# Side-chain substitutions in a minibinder against Mediator subunit 18

The target was subunit 18 of the Mediator of RNA polymerase II transcription, from the mosquito *Aedes aegypti*. Its binding site was a largely hydrophobic surface formed by an N-terminal helix, several strands, a later helix and nearby loops.

Target sequence: MTTSATPMAAVDLLQQALNSNIIPNQEYLLQGSILDSAAEHLLHRLRGLCDNVDTGPEAFADYEMCLSLKVPNEKTPVMTVRVRKAQDTDAPYQLRYIGQPELGDRNRPTLVRSSLDIACTPHVVDFLTEMGFRVDFEYITKGYMFRKGRMKVTVSKIFKVNSSEPISQSYLVELSVLAPTGQDVIADDMRIFAEQLKPLVQLEKIDYKRFAQMP

Starting binder, with 94 residues and three helices: SARRRRRRRIKRRNFKRGRAKLLKLLKNSGKISKRRQRRARRFLRLARIAVEIADALEAQEEGGDEEENDEIMEMALRLVAEMIIKATMIVLQL

The predicted pose of the binder on its target:
């Protein structure tokens, strides 16, 4: 089948394909940070608020690599993915596709973006680089994960890969929900939960990319 | 510019190579269900169409609006990348 004879017809076809909703889940996200001196108080509060009564929070230590496909001289990448590998378990590599944040409602209480996460083989990094993705940055995260219903809260510290030196004297706090498309009420539930963490941490609608650009 | 055009050409070549590799993996794999195979092949077909549009834009020597053509080229490259990564996730998923 031949391609379009005109640029405008090609634009319409490409736009229609890009607008198709073929990723079933969205990630709702709030982030904040706290100083090291406040971390114990926050962890105590989370232990009381969250569902991990019998087992306590799940500790984790993960390697994470952020890759993107960019056009030269443009700020916004065409596409961003993350590859994660737990360092303390035999769990497989995980690949997360991260869509662009939704542009339709700037007044949403959380960041909302399409997200798909799969377990995959170790060959994923080589495959991505063959496709033209470049590594933006990599790091180790160590911390604790809590759950409250559908909500996941992590309190973690980020380290440089080849160093025991942390990037900062703070912890990253993330509140997130992964849910099927079209459940906008989730953002209100997340805001209500975030209020219960004040004044220990203020969770905000923060672009994860801003934090990642620190190195 | 000539540098931008060269980088785009390299990306298109890598995408064509990656698409071919994924199609080969789909053909030879008994581990992937028929439903997942159909979904992956649909993404790869969309990627082919987008690559063809990009190739046509590159072959167009006389300009039209250079800014508009750059916009269409970037859209096509984004679509190729998205379709290829979605197919990759299906093929490499454990």
């Amino acid at each position: 089948m031949t391609t379009s004879a005109t640029p405008m017809a090609a634009v319409d076809l490409l736009q229609q394909a890009l607008n198709s909703n073929i990723i079933p889940n969205q990630e709702y996200l709030l982030q904040g940070s706290i100083l090291d001196s406040a971390a114990e108080h926050l962890l105590h509060r989370l232990r009381g608020l969250c569902d991990n009564v019998d087992t306590g929070p799940e500790a984790f230590a993960d390697y994470e690599m952020c890759l993107s496909l960019k056009v030269p001289n443009e700020k916004t990448p065409v596409m961003t993915v993350r590859v994660r590998k737990a360092q303390d378990t035999d769990a497989p590599y995980q690949l997360r596709y991260i869509g662009q944040p939704e542009l339709g409602d700037r007044n949403r209480p959380t960041l909302v973006r399409s997200s798909l996460d799969i377990a995959c083989t170790p060959h994923v990094v080589d495959f991505l680089t063959e496709m033209g993705f470049r590594v933006d940055f990599e790091y180790i995260t160590k911390g604790y994960m809590f759950r409250k219903g559908r909500m996941k809260v992590t309190v973690s510290k980020i380290f440089k890969v080849n160093s025991s030196e942390p990037i900062s004297q703070s912890y990253l706090v993330e509140l997130s929900v992964l849910a099927p498309t079209g459940q906008d009420v989730i953002a209100d539930d997340m805001r209500i939960f975030a209020e219960q963490l004040k004044p220990l941490v203020q969770l905000e609608k923060i672009d994860y990319k801003r934090f990642a650009q620190m190195p | 510019s000539a540098r931008r055009r060269r980088r785009r050409r390299i990306k298109r070549r890598n995408f064509k190579r990656g698409r071919a590799k994924l199609l080969k993996l789909l053909k030879n794999s008994g581990k992937i269900s028929k439903r997942r195979q159909r979904r992956a092949r649909r993404f790869l077909r969309l990627a082919r169409i987008a690559v063809e549009i990009a190739d046509a834009l590159e072959a167009q020597e006389e300009g039209g609006d250079e800014e508009e053509n750059d916009e269409i080229m970037e859209m096509a490259l984004r679509l190729v990348a998205e379709m290829i990564i979605k197919a990759t996730m299906i093929v490499l998923q454990l």

Every structure and every effect on binding described here came from computation, not experiment. Each variant was made from the best design so far, called the template, and compared with it. Residues belong to the binder unless identified as the target's.

## The chain ends and the target's strands

With isoleucine in place of Arg7 and valine in place of Leu94, predicted binding improved. Ile7 largely gave up arginine's contact with target Pro72. Val94 kept the terminal packing and the backbone hydrogen bond to target Ala119, and also reached target Thr121. A compact side chain may have suited this loop, but neither substitution was tested alone. Both entered the template.

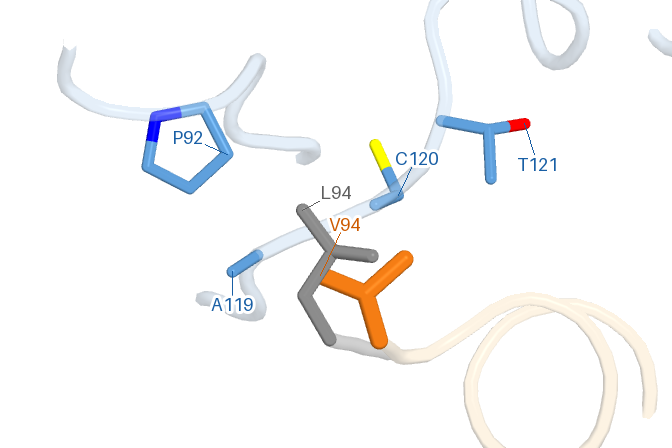
Valine (new, orange) in place of Leu94 (old, gray), with target Pro92, Ala119, Cys120 and Thr121 (blue). Only one of the repeated predictions is pictured each time, with dashes for its possible hydrogen bonds; the text goes by what most predictions agree on, which may be fewer bonds.

The variant with asparagine in place of Glu82 was predicted to bind worse and was set aside. Asn82 still hydrogen-bonded to target Tyr97 and added a bond to target Asn21, but no longer lay against target Leu18. Hydrogen bonding apparently could not make up for glutamate's charge or reach.

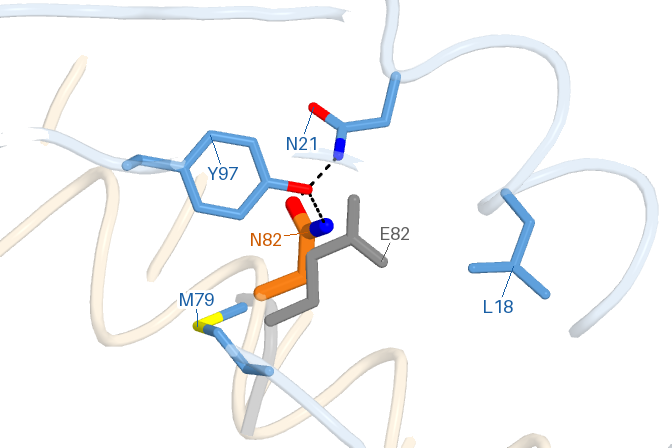
Asparagine in place of Glu82, with target Leu18, Asn21, Met79 and Tyr97.

Relative to the template, valine in place of Asn14 gave better computed binding and was kept. Asparagine had only grazed target Glu130 and Met131, whereas valine rested on target Leu69. This nonpolar contact probably outweighed the loss of Lys11's hydrogen bond to the target backbone.

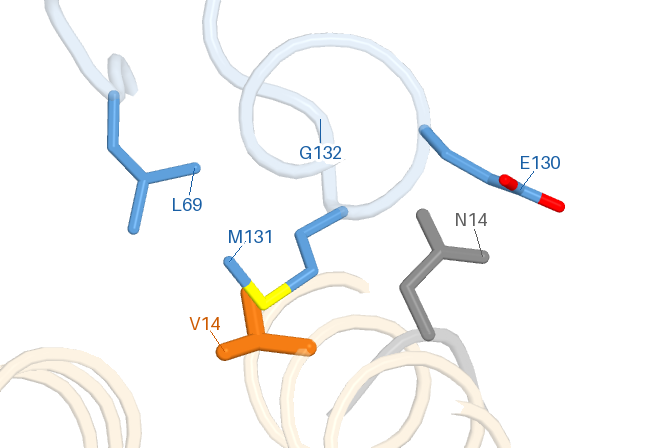
Valine in place of Asn14, with target Leu69, Glu130 and Met131.

With aspartate in place of Glu82 and phenylalanine in place of Leu92, predicted binding held about level, and the template stood. Asp82 preserved the charge and the bond to target Tyr97. Phe92 added packing against target His123 and a backbone bond to target Thr121, but the binder shifted and lost contacts elsewhere. Gains and losses may have cancelled.

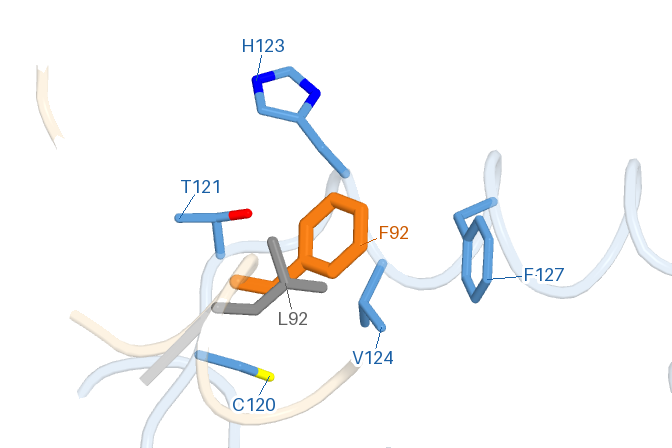
Phenylalanine in place of Leu92, with target Thr121, His123, Val124 and Phe127.

## The second helix and its neighbors

The variant with tryptophan in place of Leu57 and methionine in place of Ala81 bound far worse in the model and was dropped. Trp57 met target Pro7, as leucine had. Met81 extended beyond alanine's partner, target Met79, to target Leu69, Met131 and Phe133, while Val14 lost its hold on that leucine. Crowding was a plausible cause, though either substitution could have been responsible.

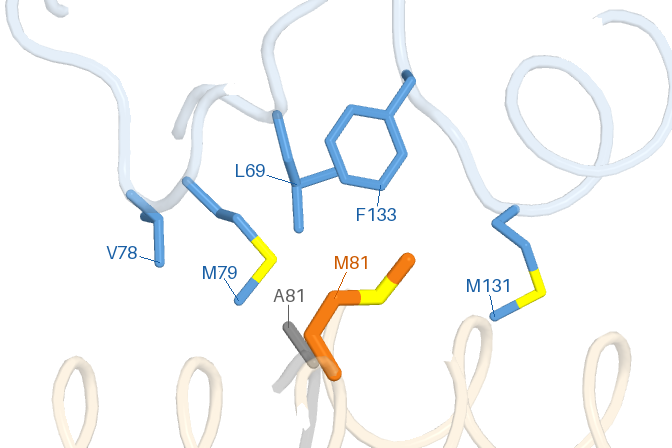
Methionine in place of Ala81, with target Leu69, Met79, Met131 and Phe133.

Against the template, lysine in place of Arg17 and leucine in place of Phe43 gave about equal predicted binding, and neither was kept. Lys17 lacked arginine's hydrogen bond to the backbone of target Glu130. The smaller Leu43 retained target Ile22 but lost target Leu18. Those contacts were perhaps minor, or offset by new ones elsewhere.

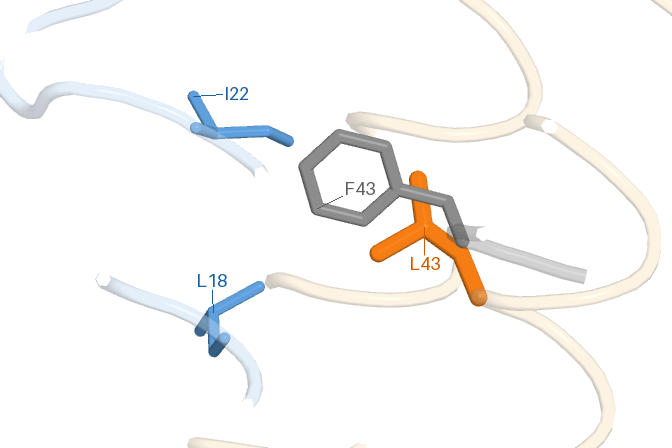
Leucine in place of Phe43, with target Leu18 and Ile22.

## Along the first and third helices

With alanine in place of Lys11 and glutamine in place of Arg78, computed binding improved slightly, and both were carried forward. Neither side chain at position 11 made a lasting target contact. Arg78 had lain against target Val78 and Gln100, whereas glutamine stayed against the valine and hydrogen-bonded to its backbone. That bond may have helped, although the two substitutions were not separated.

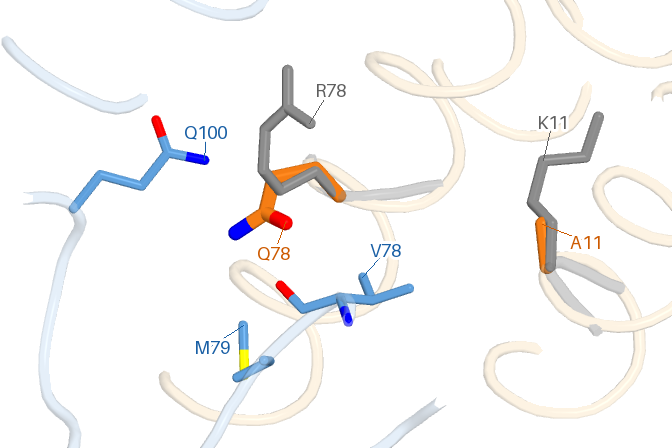
Glutamine in place of Arg78 and alanine in place of Lys11, with target Val78, Met79 and Gln100.

The variant with leucine in place of Gly18 was expected to bind about as well and was not adopted. Glycine had scarcely reached the target, while leucine settled against target Leu69 and Met131. Arg17, however, lost its contacts with target Glu130, possibly cancelling the gain.

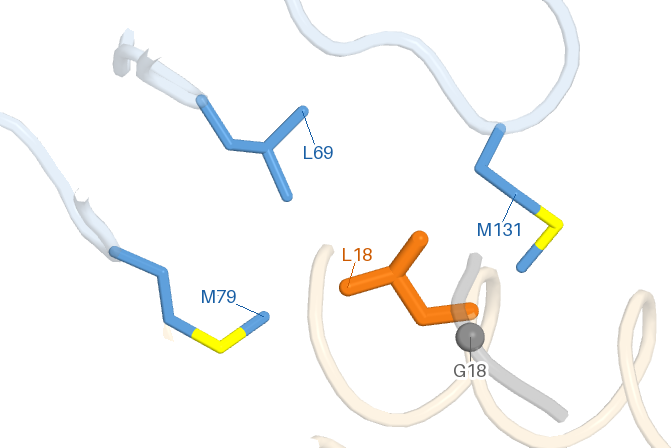
Leucine in place of Gly18, with the old binder laid onto the new pose beside target Leu69, Met79 and Met131.

Compared with the template, arginine in place of Glu71 made little difference to predicted binding and was left out. Both side chains leaned on target Met8, suggesting that charge mattered little there.

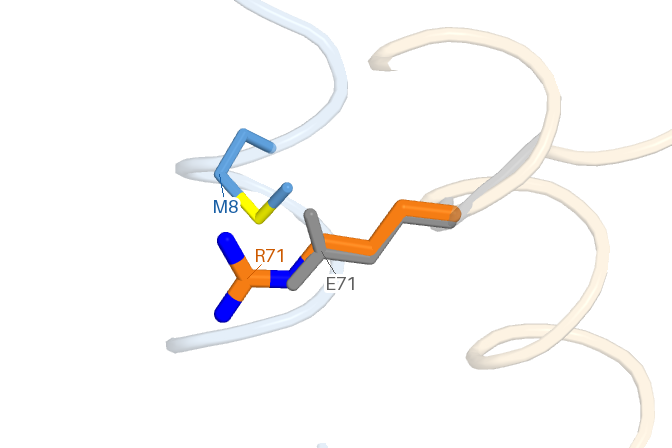
Arginine in place of Glu71, with target Met8.

With leucine in place of both Val14 and Gly18, modelled binding improved slightly, and the pair joined the template. Leu14 kept valine's contact with target Leu69, and Leu18 again covered target Leu69 and Met131. Because Leu18 alone had been neutral, the gain probably came from the longer side chain at position 14, by itself or together with its neighbor one helical turn away.

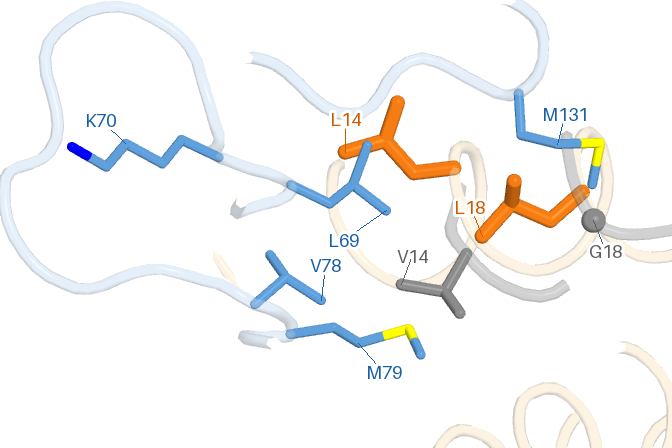
Leucine in place of Val14 and Gly18, with the old binder laid onto the new pose beside target Leu69, Val78, Met79 and Met131.

## Facing the target's N-terminal helix

The variant with isoleucine in place of Lys21 and serine in place of Leu79 was predicted to bind far worse and was discarded. Lys21 had hydrogen-bonded to the backbone of target Glu130 and lain against target Met131, while Leu79 had touched target Gln15. The variant could not be placed reliably on the target, so its contacts were unknown. It may have lost support on both target helices at once.

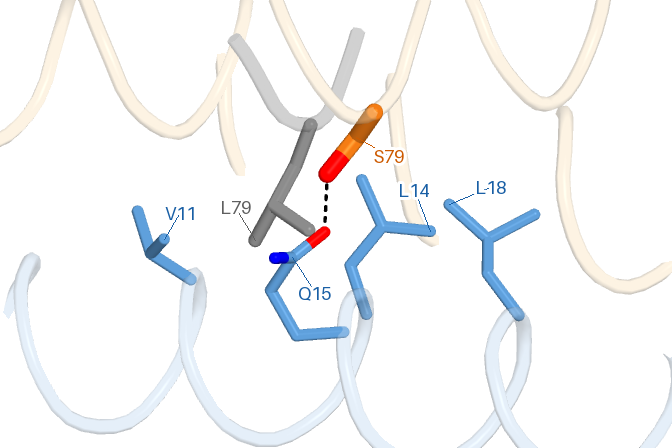
Serine in place of Leu79, with target Val11, Leu14, Gln15 and Leu18.

Relative to the template, phenylalanine in place of Ile49 gave slightly worse computed binding and was not kept. The ring exchanged isoleucine's contact with target Leu14 for target Met1 and Leu13, and the binder shifted. The extra bulk may have disturbed the fit.

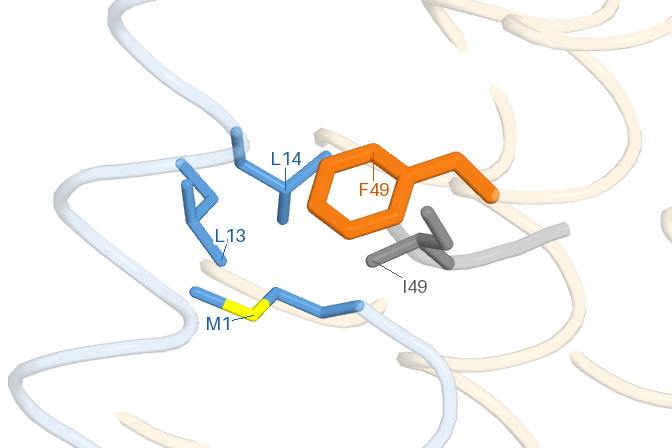
Phenylalanine in place of Ile49, with target Met1, Leu13 and Leu14.

With serine in place of Met83, predicted binding improved slightly, and serine was retained. Methionine had pressed against target Leu14 and Leu18, whereas serine only brushed target Ile22, so its own contacts did not explain the gain. Ile72 and Met75 made new contacts with the target's N-terminal helix, suggesting that the smaller residue let it settle differently.

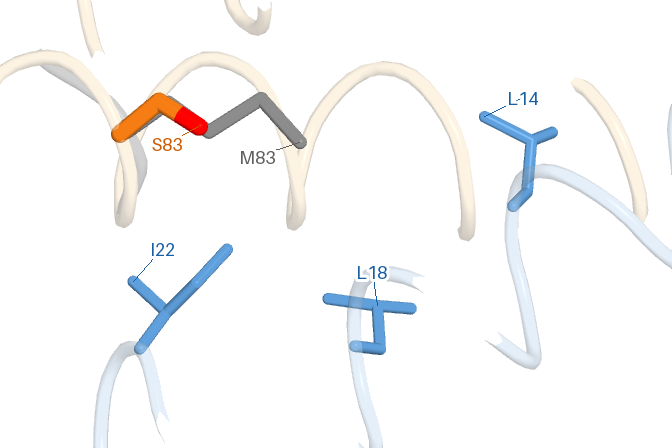
Serine in place of Met83, with target Leu14, Leu18 and Ile22.

## The far half of the third helix

The variant with valine in place of Glu82 and tyrosine in place of Gln93 bound far worse in the model and was set aside. Position 82 moved from target Ile23 to target Ile22 and Tyr97, and position 93 from target Ile118 to target Ala119 and Cys120, as the binder shifted. Losing the acidic group could explain both this result and the asparagine one, although tyrosine's share was unknown.

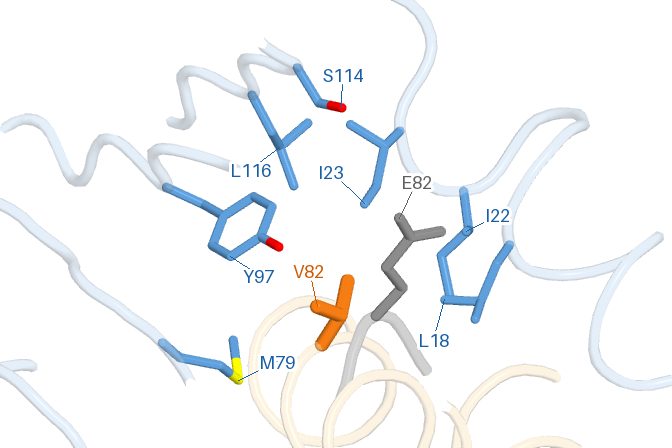
Valine in place of Glu82, with target Ile22, Ile23, Met79 and Tyr97.

Against the template, phenylalanine in place of Ala81 and isoleucine in place of Met89 gave far worse predicted binding, and both were dropped. Ile89 kept target Leu116 and Ile118 but lost methionine's reach to target Leu95, Arg96 and Tyr97. Phe81 touched that tyrosine as well as target Met79. Bulk at 81, a shorter branched chain at 89, or both may have spoiled the fit against the strands.

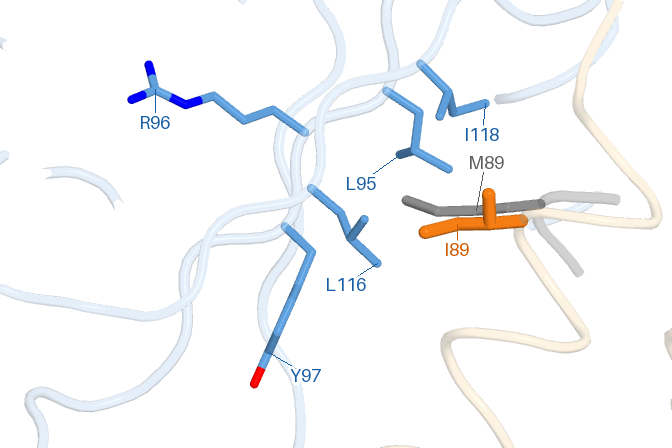
Isoleucine in place of Met89, with target Leu95, Arg96, Tyr97, Leu116 and Ile118.

With valine in place of Ser83 and asparagine in place of Lys86, computed binding worsened, and the template stood. The old residues had only skimmed the target. Both new ones met target Leu18, and Asn86 also met target Ile22. The binder moved, however, and lost first-helix contacts, so closer local packing may have come at a distant cost.

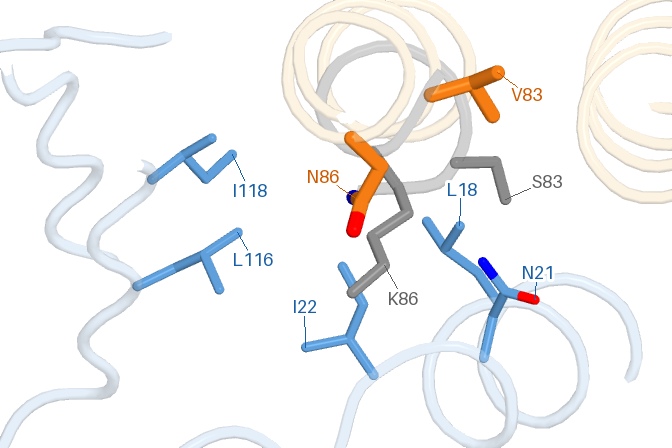
Asparagine in place of Lys86 and valine in place of Ser83, with target Leu18, Asn21, Ile22 and Leu116.

## The binder's N-terminus

The variant with histidine in place of both Arg3 and Ile7 was predicted to bind about as well and was not adopted. His3 replaced a salt bridge to target Glu74 with a hydrogen bond. His7 kept isoleucine's contact with that glutamate and added target Val71. This edge of the site seemed tolerant of different chemistries.

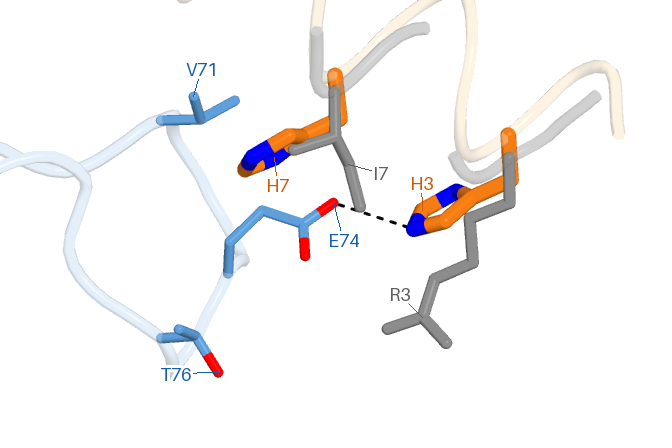
Histidine in place of Arg3 and Ile7, with target Val71, Glu74 and Thr76.

## The whole interface

The best design was the template that had gained Ser83. It also differed from the start at Ile7, Ala11, Leu14, Leu18, Gln78 and Val94, and its predicted binding was far better than the starting binder's.

Final sequence: SARRRRIRRIARRLFKRLRAKLLKLLKNSGKISKRRQRRARRFLRLARIAVEIADALEAQEEGGDEEENDEIMEMALQLVAESIIKATMIVLQV

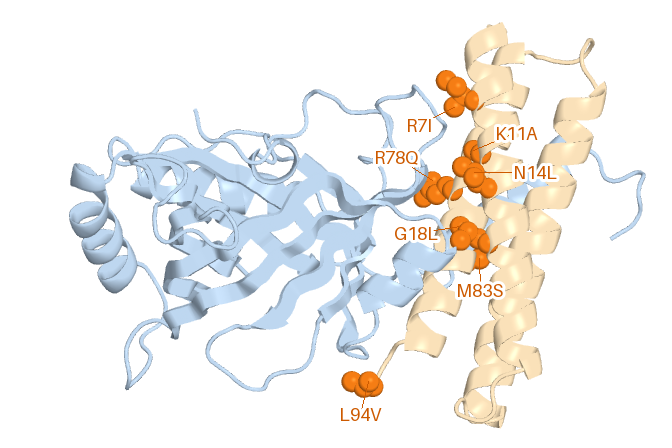
The final complex, with the target pale blue, the binder pale orange and side chains that differ from the start as orange spheres.

The predictions favored a broad nonpolar face with closely matched side-chain sizes. On the first helix, they favored an aliphatic residue at position 14 against target Leu69, best as leucine paired with Leu18. Met75 and Leu79 covered the target's N-terminal helix, Ile85 and the long, flexible Met89 covered its strands, and Val94 made a backbone bond to target Ala119. An acidic residue appeared preferable at 82, flanked by small ones at 81 and 83, while positions 3, 7 and 71 tolerated change.

The predictions disfavored asparagine at 82 and, slightly, phenylalanine at 49. The largest losses came with enlarging Ala81, replacing Lys21 and Leu79 together, or pairing Val82 with Tyr93. Each of those variants carried two substitutions, so the cautions apply most firmly to the combinations tested.